# Design review: a minibinder for the DjlA N-terminal domain

A methionine on a loop between helices marks this site on a bacterial co-chaperone DjlA N-terminal domain-containing protein. Beside it runs a hydrophobic surface bordered by acidic residues.

Target sequence: MNDDLLNPHSALIYIMVLVSAADNKMTDRELMQIGEQVRNLPIFQGFDEEELVPLSEDCAKKLSAPGGLNQVLDLIVASLPAKLSETAYAIACEIAAADLHVEQEELQLLQQLRYSLDLDRLTAAAIERGVRARHTTL

Starting 67-residue minibinder: DDDDFSEEELERFALRILIRIARLIIFFLYLRFRRRGGDDDDDREEFIEEIADLEARMMRLVIRRLR

Predicted structure:
Amino acid sequence: MNDDLLNPHSALIYIMVLVSAADNKMTDRELMQIGEQVRNLPIFQGFDEEELVPLSEDCAKKLSAPGGLNQVLDLIVASLPAKLSETAYAIACEIAAADLHVEQEELQLLQQLRYSLDLDRLTAAAIERGVRARHTTL
Amino acid sequence: DDDDFSEEELERFALRILIRIARLIIFFLYLRFRRRGGDDDDDREEFIEEIADLEARMMRLVIRRLR
Repeated sequence: MNDDLLNPHSALIYIMVLVSAADNKMTDRELMQIGEQVRNLPIFQGFDEEELVPLSEDCAKKLSAPGGLNQVLDLIVASLPAKLSETAYAIACEIAAADLHVEQEELQLLQQLRYSLDLDRLTAAAIERGVRARHTTL
Repeated sequence: DDDDFSEEELERFALRILIRIARLIIFFLYLRFRRRGGDDDDDREEFIEEIADLEARMMRLVIRRLR
């Protein structure tokens, strides 16, 4: 439905919700990371944090339809300006890395997202390495 | 047919995500409650009621998906 496209903030929230919910552990640190990204990243300037709840529920409603996961991913990609593809992927990778333990299903979701956003392999690898570098410990 | 998920696996994965979104929303409601102070019994009761209403709505989505 063409007039149901998401604004870019909503599309980014959907990404964070899906990636977080793909992880069977869903730690408090991962959930806090969503809040931190919304508060701190320049892309979210002007976004009302009160919208996290209704947007998450809207995502769930769309997911509940048959084939809903693919439809939601298609909606996200159709809704994002091309200039935000790298930002979206970086946000997704940060959510996935927050608890330092990435499940196989979460990795598959990230792979599907990378493909759908049409990110070249070098760009995606650079983002992944940057995220990994930020989570290295002594 | 070369996808990484069978049709059955994809539907099960989507269902797991749907169920876990409820946990995520409860966490967001808790953070909002803490940011609003959460100082009196009326705020606490409102928060508890919101959780119960959310759980009912999310259960309906899960049941609909299973059909």

All structures and outcomes here reflect a computed picture of the interface, and none comes from an experiment. Each mutant is made from the baseline, the best design so far, and compared with it. Residues belong to the binder unless assigned to the target.

## The hydrophobic face of the first helix

The first mutant changes isoleucine 25 to alanine and phenylalanine 28 to methionine. Ile25 lies against target Val53, Ser56 and Glu57, and Phe28 against target Ile34 and Leu52. The pair is predicted to diminish binding. Met28 keeps the ring's partners, but Ala25 only grazes the surface, suggesting that alanine is too short.

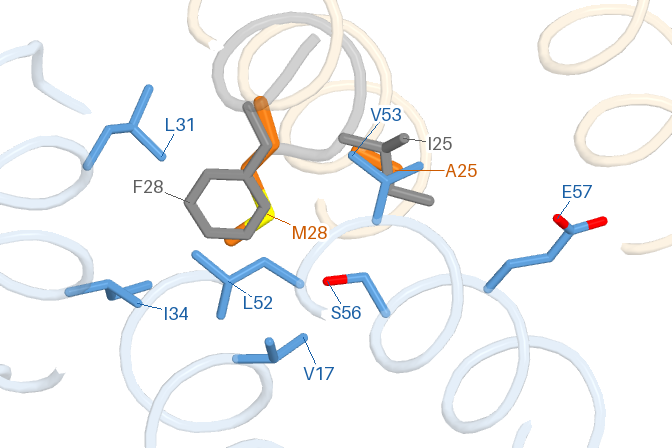
Isoleucine 25 to alanine and phenylalanine 28 to methionine, with old side chains gray, new ones orange, and target residues including Ile34 and Val53 blue. Here and below, any dashes link polar atoms that lie close in one sampled model; the discussion ignores those that don't recur across predictions.

Next come isoleucine 17 to valine and leucine 29 to glutamate. Ile17 touches target Ala21, Leu63 and Leu69, while Leu29 meets target Val53. This mutant is predicted to be damaging. Val17 falls short of target Leu69, and Glu29 puts a charge against nonpolar target Val53. Either could be responsible.

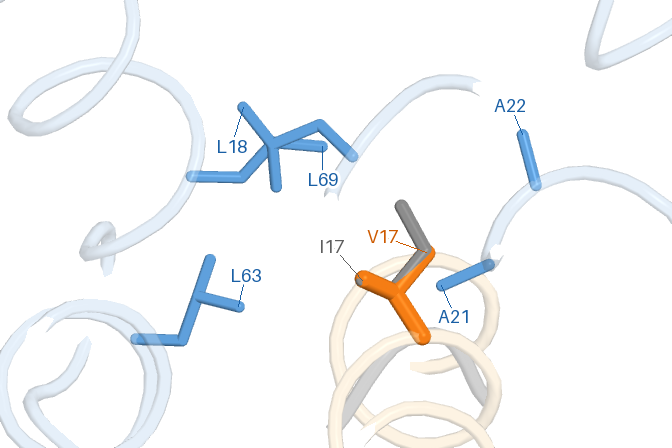
Isoleucine 17 to valine, near target Ala21, Leu63 and Leu69.

Leucine 18 to isoleucine is paired with leucine 31 to glutamine. Leu18 contacts target Ala60 and Ser64, and binder Leu31 contacts target Met32. Predicted to boost binding, both edits enter the baseline. Ile18 trades target Ala60 for target Leu63, Gln31 leaves the interface, and Phe28 gains target Val53. The branched isoleucine may fit better, though its effect is not isolated.

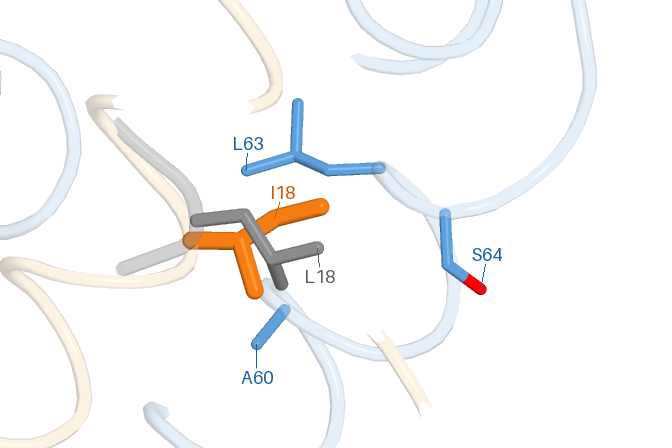
Leucine 18 to isoleucine, beside target Ala60, Leu63 and Ser64.

## The polar rim and chain ends

One mutant combines aspartate 4 to asparagine, arginine 23 to lysine and arginine 35 to asparagine. Asp4 has no lasting partner, Arg23 rests on target Met26, and Arg35 forms a salt bridge with target Glu50. The set is predicted to be tolerated, without gain, so the baseline stands. None of the replacements holds the target, which suggests that those arginine contacts contribute little.

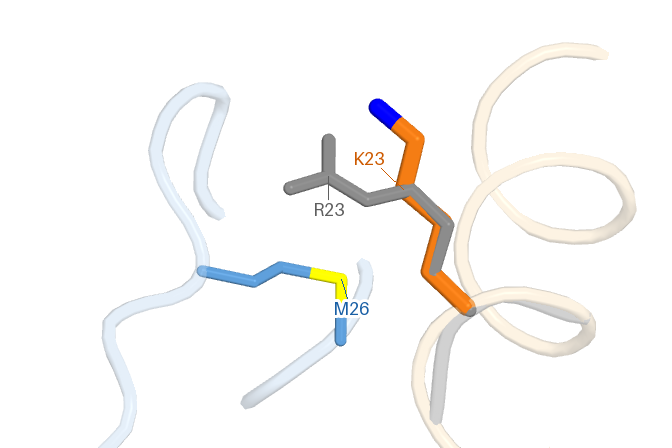
Arginine 23 to lysine, beside target Met26.

At the termini, the edits are aspartate 1 to methionine and arginine 65 to alanine. Asp1 is unengaged, while Arg65 touches target Ser64 and hydrogen-bonds to the backbone of target Ala65. The combination is predicted to be advantageous and is carried forward. Met1 reaches target Gln112, and binder Ala65 still meets target Ser64. The added packing may outweigh the lost hydrogen bond.

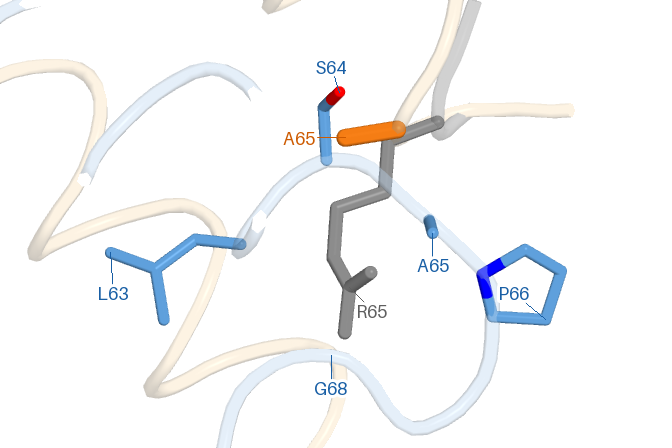
Arginine 65 to alanine, near target Ser64, Ala65 and Pro66.

## The central surface and its flanks

Phenylalanine 27 to tryptophan comes with leucine 54 to phenylalanine and arginine 64 to lysine. Phe27 covers target Asp28, Leu31 and Met32, Leu54 brushes target Glu57, and Arg64 hydrogen-bonds to target Ser64. Predicted binding diminishes sharply. Phe54 settles against target Glu57, but Trp27 loses target Asp28 and Lys64 loses the hydrogen bond. The larger rings apparently cannot compensate.

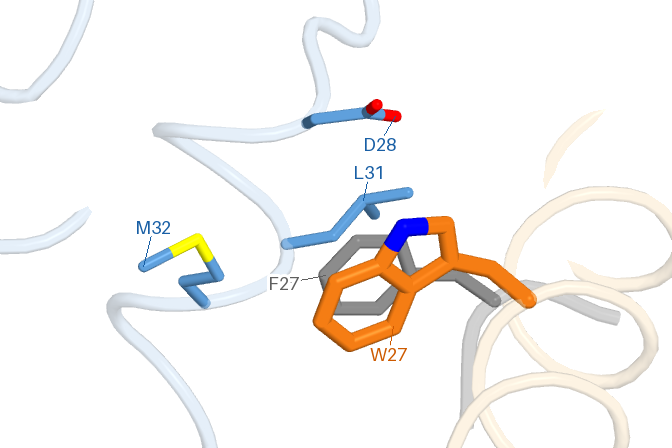
Phenylalanine 27 to tryptophan, with target Asp28, Leu31 and Met32.

Another mutant takes leucine 24 to tyrosine and arginine 35 to asparagine. Leu24 nestles among target Val17, Met26 and Leu31, and Arg35 pairs with target Glu50. The result is predicted to be damaging. Tyr24 instead meets target Leu31, Ile34 and Ser56, Phe28 slips off target Ile34, and the salt bridge disappears. Since Asn35 appeared in a tolerated mutant, crowding by tyrosine is the likelier cause.

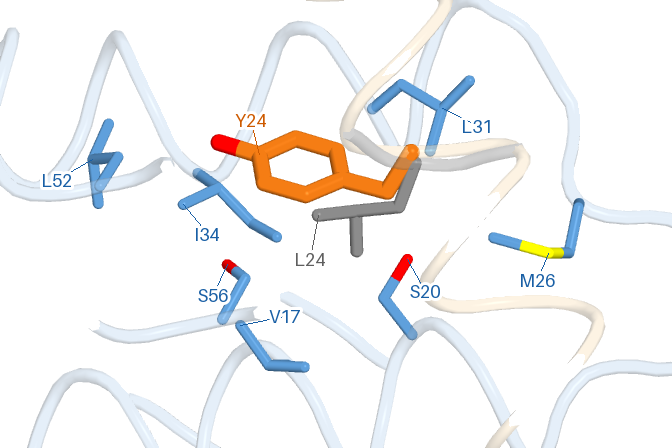
Leucine 24 to tyrosine, among target Val17, Met26, Leu31 and Ile34.

Phenylalanine 5 to valine accompanies leucine 61 to alanine. Phe5 leans on target Gln108, while Leu61 spans target Ala60, Lys61 and Ser64. These edits are predicted to diminish binding. Val5 disengages and Ala61 merely skims target Ser64, so lost packing at either position could explain the decline.

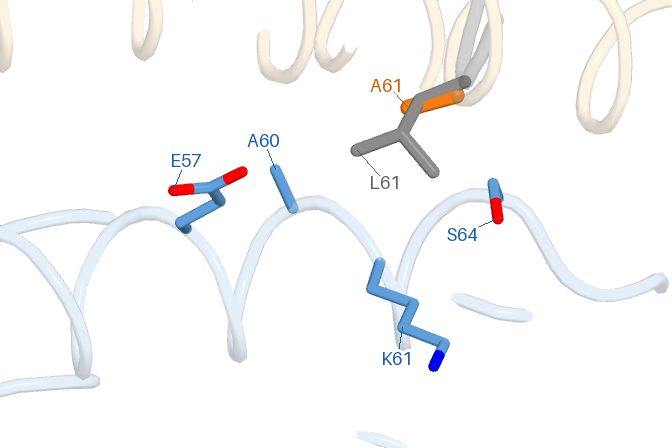
Leucine 61 to alanine, facing target Ala60, Lys61 and Ser64.

Isoleucine 25 to tryptophan and leucine 61 to tryptophan both alter residues lying along the target helix from Val53 to Ser64. Together they are predicted to be severely damaging. The binder can no longer be placed reliably, leaving no contacts to interpret. There may be too little room for one or both rings.

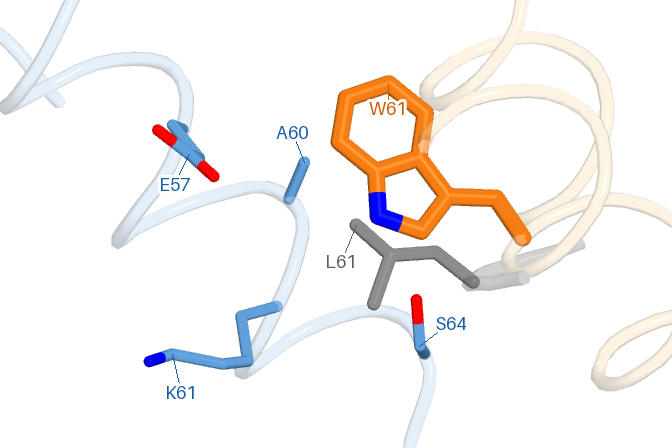
Leucine 61 to tryptophan, with target Glu57, Ala60, Lys61 and Ser64.

## Around the methionine loop

The next edits are arginine 16 to lysine, arginine 23 to phenylalanine and arginine 57 to alanine. Arg16 and Arg57 form salt bridges with target Glu105 and Glu57 respectively, and Arg23 hydrogen-bonds to the backbone of target Met26. The mutant is predicted to diminish binding greatly. All these bonds vanish, with Lys16 left just brushing its partner. Because an earlier mutant tolerates losing Arg23, suspicion falls on the salt bridges, though Phe23 may carry its own cost.

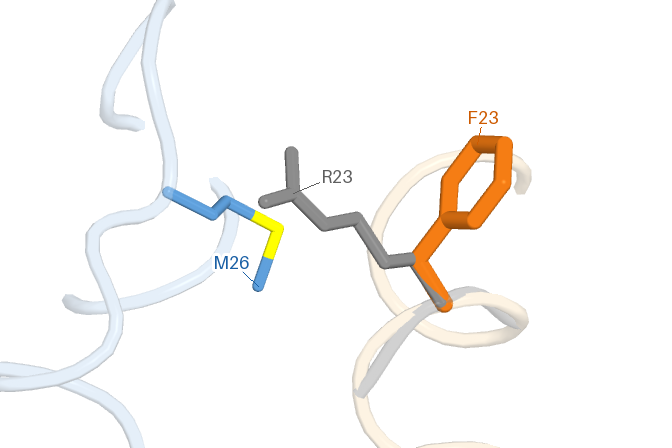
Arginine 23 to phenylalanine, beside target Met26.

Phenylalanine 27 to tyrosine and phenylalanine 28 to valine change neighboring rings. The first covers target Asp28, Leu31 and Met32, and the second target Ile34, Leu52 and Val53. A damaging effect is predicted. Tyr27 keeps its partners, whereas Val28 retains only target Val53, pointing to lost hydrophobic reach at position 28.

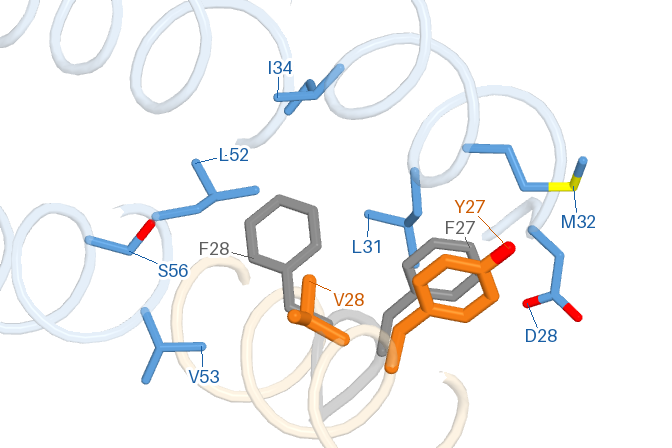
Phenylalanine 27 to tyrosine and phenylalanine 28 to valine, near target Met32, Ile34 and Val53.

Phenylalanine 13 to isoleucine is tried with phenylalanine 27 to alanine. Phe13 sits against target Ala22, Leu69 and Glu105, and Phe27 against target Asp28, Leu31 and Met32. Binding is predicted to diminish. Ile13 makes only glancing contact and Ala27 keeps just target Leu31, so the smaller side chains probably leave surface uncovered.

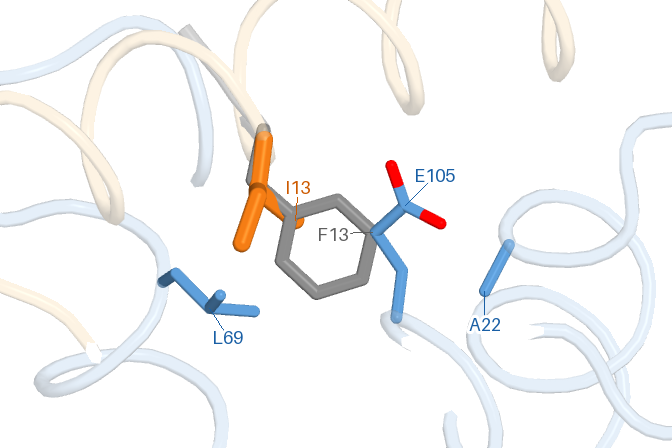
Phenylalanine 13 to isoleucine, with target Ala22, Leu69 and Glu105.

Leucine 24 to isoleucine joins alanine 65 to valine. Leu24 touches target Val17, Met26 and Leu31, and binder Ala65 touches target Ser64. The pair is predicted to be tolerated but neutral, and is not kept. Ile24 exchanges target Val17 for target Ser20 and Ala21, while Val65 stays on target Ser64, apparently an even trade.

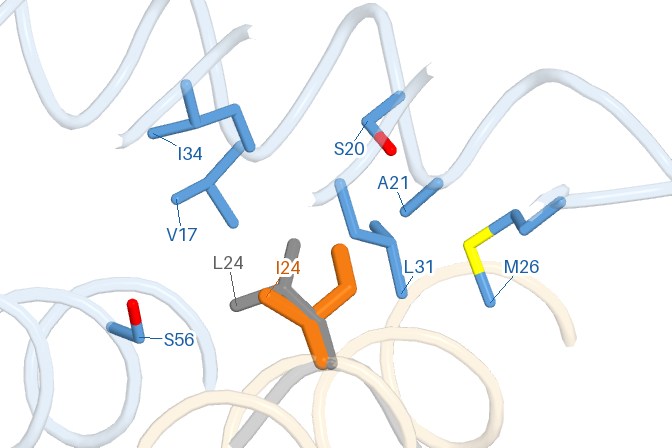
Leucine 24 to isoleucine, among target Val17, Ser20, Ala21 and Met26.

## Around target Leu63 and Leu69

This mutant carries alanine 14 to glutamine, arginine 20 to alanine and leucine 61 to phenylalanine. Ala14 grazes target Leu63 and Leu69, Arg20 hydrogen-bonds to the backbone of target Ala21 and Ala22, and Leu61 spans target Ala60, Lys61 and Ser64. It is predicted to be highly damaging. Gln14 gains backbone hydrogen bonds to target Leu63, Gly68 and Leu69, Ala20 loses the arginine's bonds, and Phe61 shifts toward target Glu57. Losing Arg20 is a plausible cause, though the edits cannot be separated.

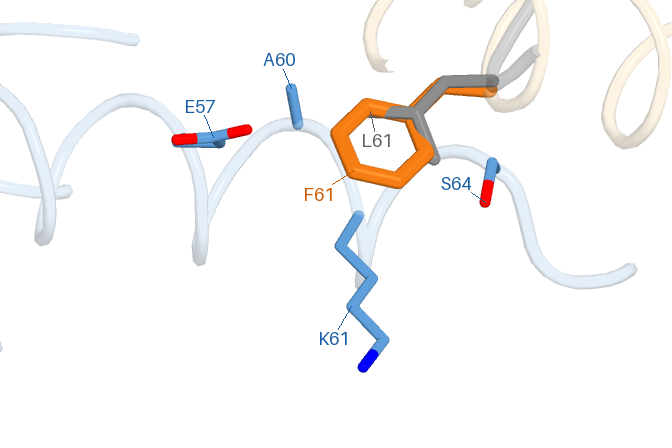
Leucine 61 to phenylalanine, near target Glu57, Ala60 and Lys61.

Leucine 10 to tyrosine is combined with isoleucine 18 to phenylalanine. Leu10 lightly contacts target Leu69 and Asn70, and Ile18 rests against target Leu63 and Ser64. Predicted binding diminishes steeply. No dependable arrangement of the complex emerges, so contacts cannot explain the result, although the rings may be too bulky.

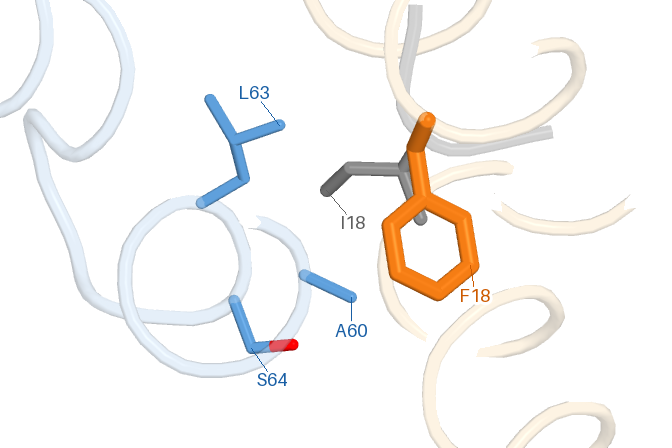
Isoleucine 18 to phenylalanine, with target Ala60, Leu63 and Ser64.

Aspartate 2 to leucine arrives with leucine 24 to isoleucine and aspartate 53 to glycine. Neither aspartate engages the target, while Leu24 meets target Val17, Met26 and Leu31. The mutant is predicted to be advantageous and becomes the baseline. Leu2 lies against target Leu69, Gln108 and Gln112, its backbone hydrogen-bonding to the last. Met1 gains target Tyr115 and a backbone hydrogen bond to target Gln108. Ile24 touches target Ala21, Met26 and Leu31, and Gly53 stays unengaged. With Ile24 previously part of a neutral mutant, the anchored N-terminus is the likeliest explanation.

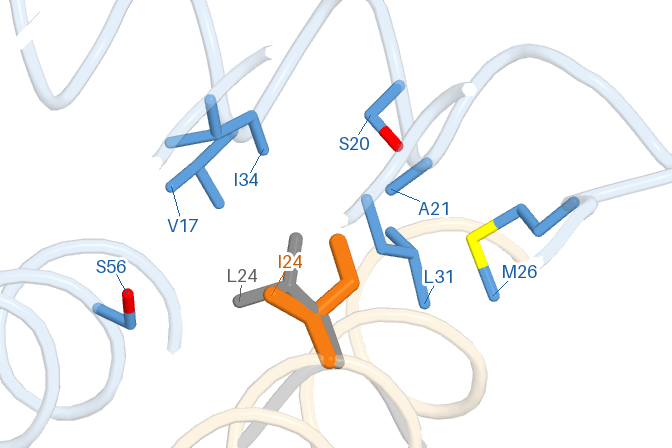
Leucine 24 to isoleucine, beside target Ala21, Met26 and Leu31.

## The whole interface

That mutant is the best design overall and is predicted to bind far better than the start. It carries Met1, Leu2, Ile18, Ile24, Gln31, Gly53 and Ala65.

Final sequence: MLDDFSEEELERFALRIIIRIARIIIFFLYQRFRRRGGDDDDDREEFIEEIAGLEARMMRLVIRALR

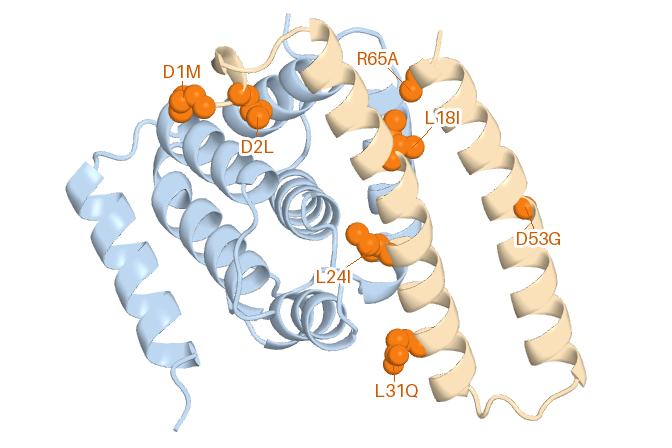
The final complex, with the target pale blue, the binder pale orange and side chains that differ from the start as orange spheres.

Every mutant combines edits, so preferences at single positions remain inferences. The predictions favor a helix with medium-sized aliphatic residues at 17, 18, 21, 24 and 25, flanked by phenylalanines at 13, 27 and 28 and supported by Leu61. They also favor a hydrophobic N-terminus reaching target Leu69, Gln108, Gln112 and Tyr115. Around this core, arginines appear useful at 16 and 57 for target glutamates, at 20 for the target backbone, and at 64 for target Ser64.

The changes to avoid, on these predictions, are aromatic bulk at 18, 24, 25 or 61, shortened hydrophobic side chains in the core, and removal of those arginines.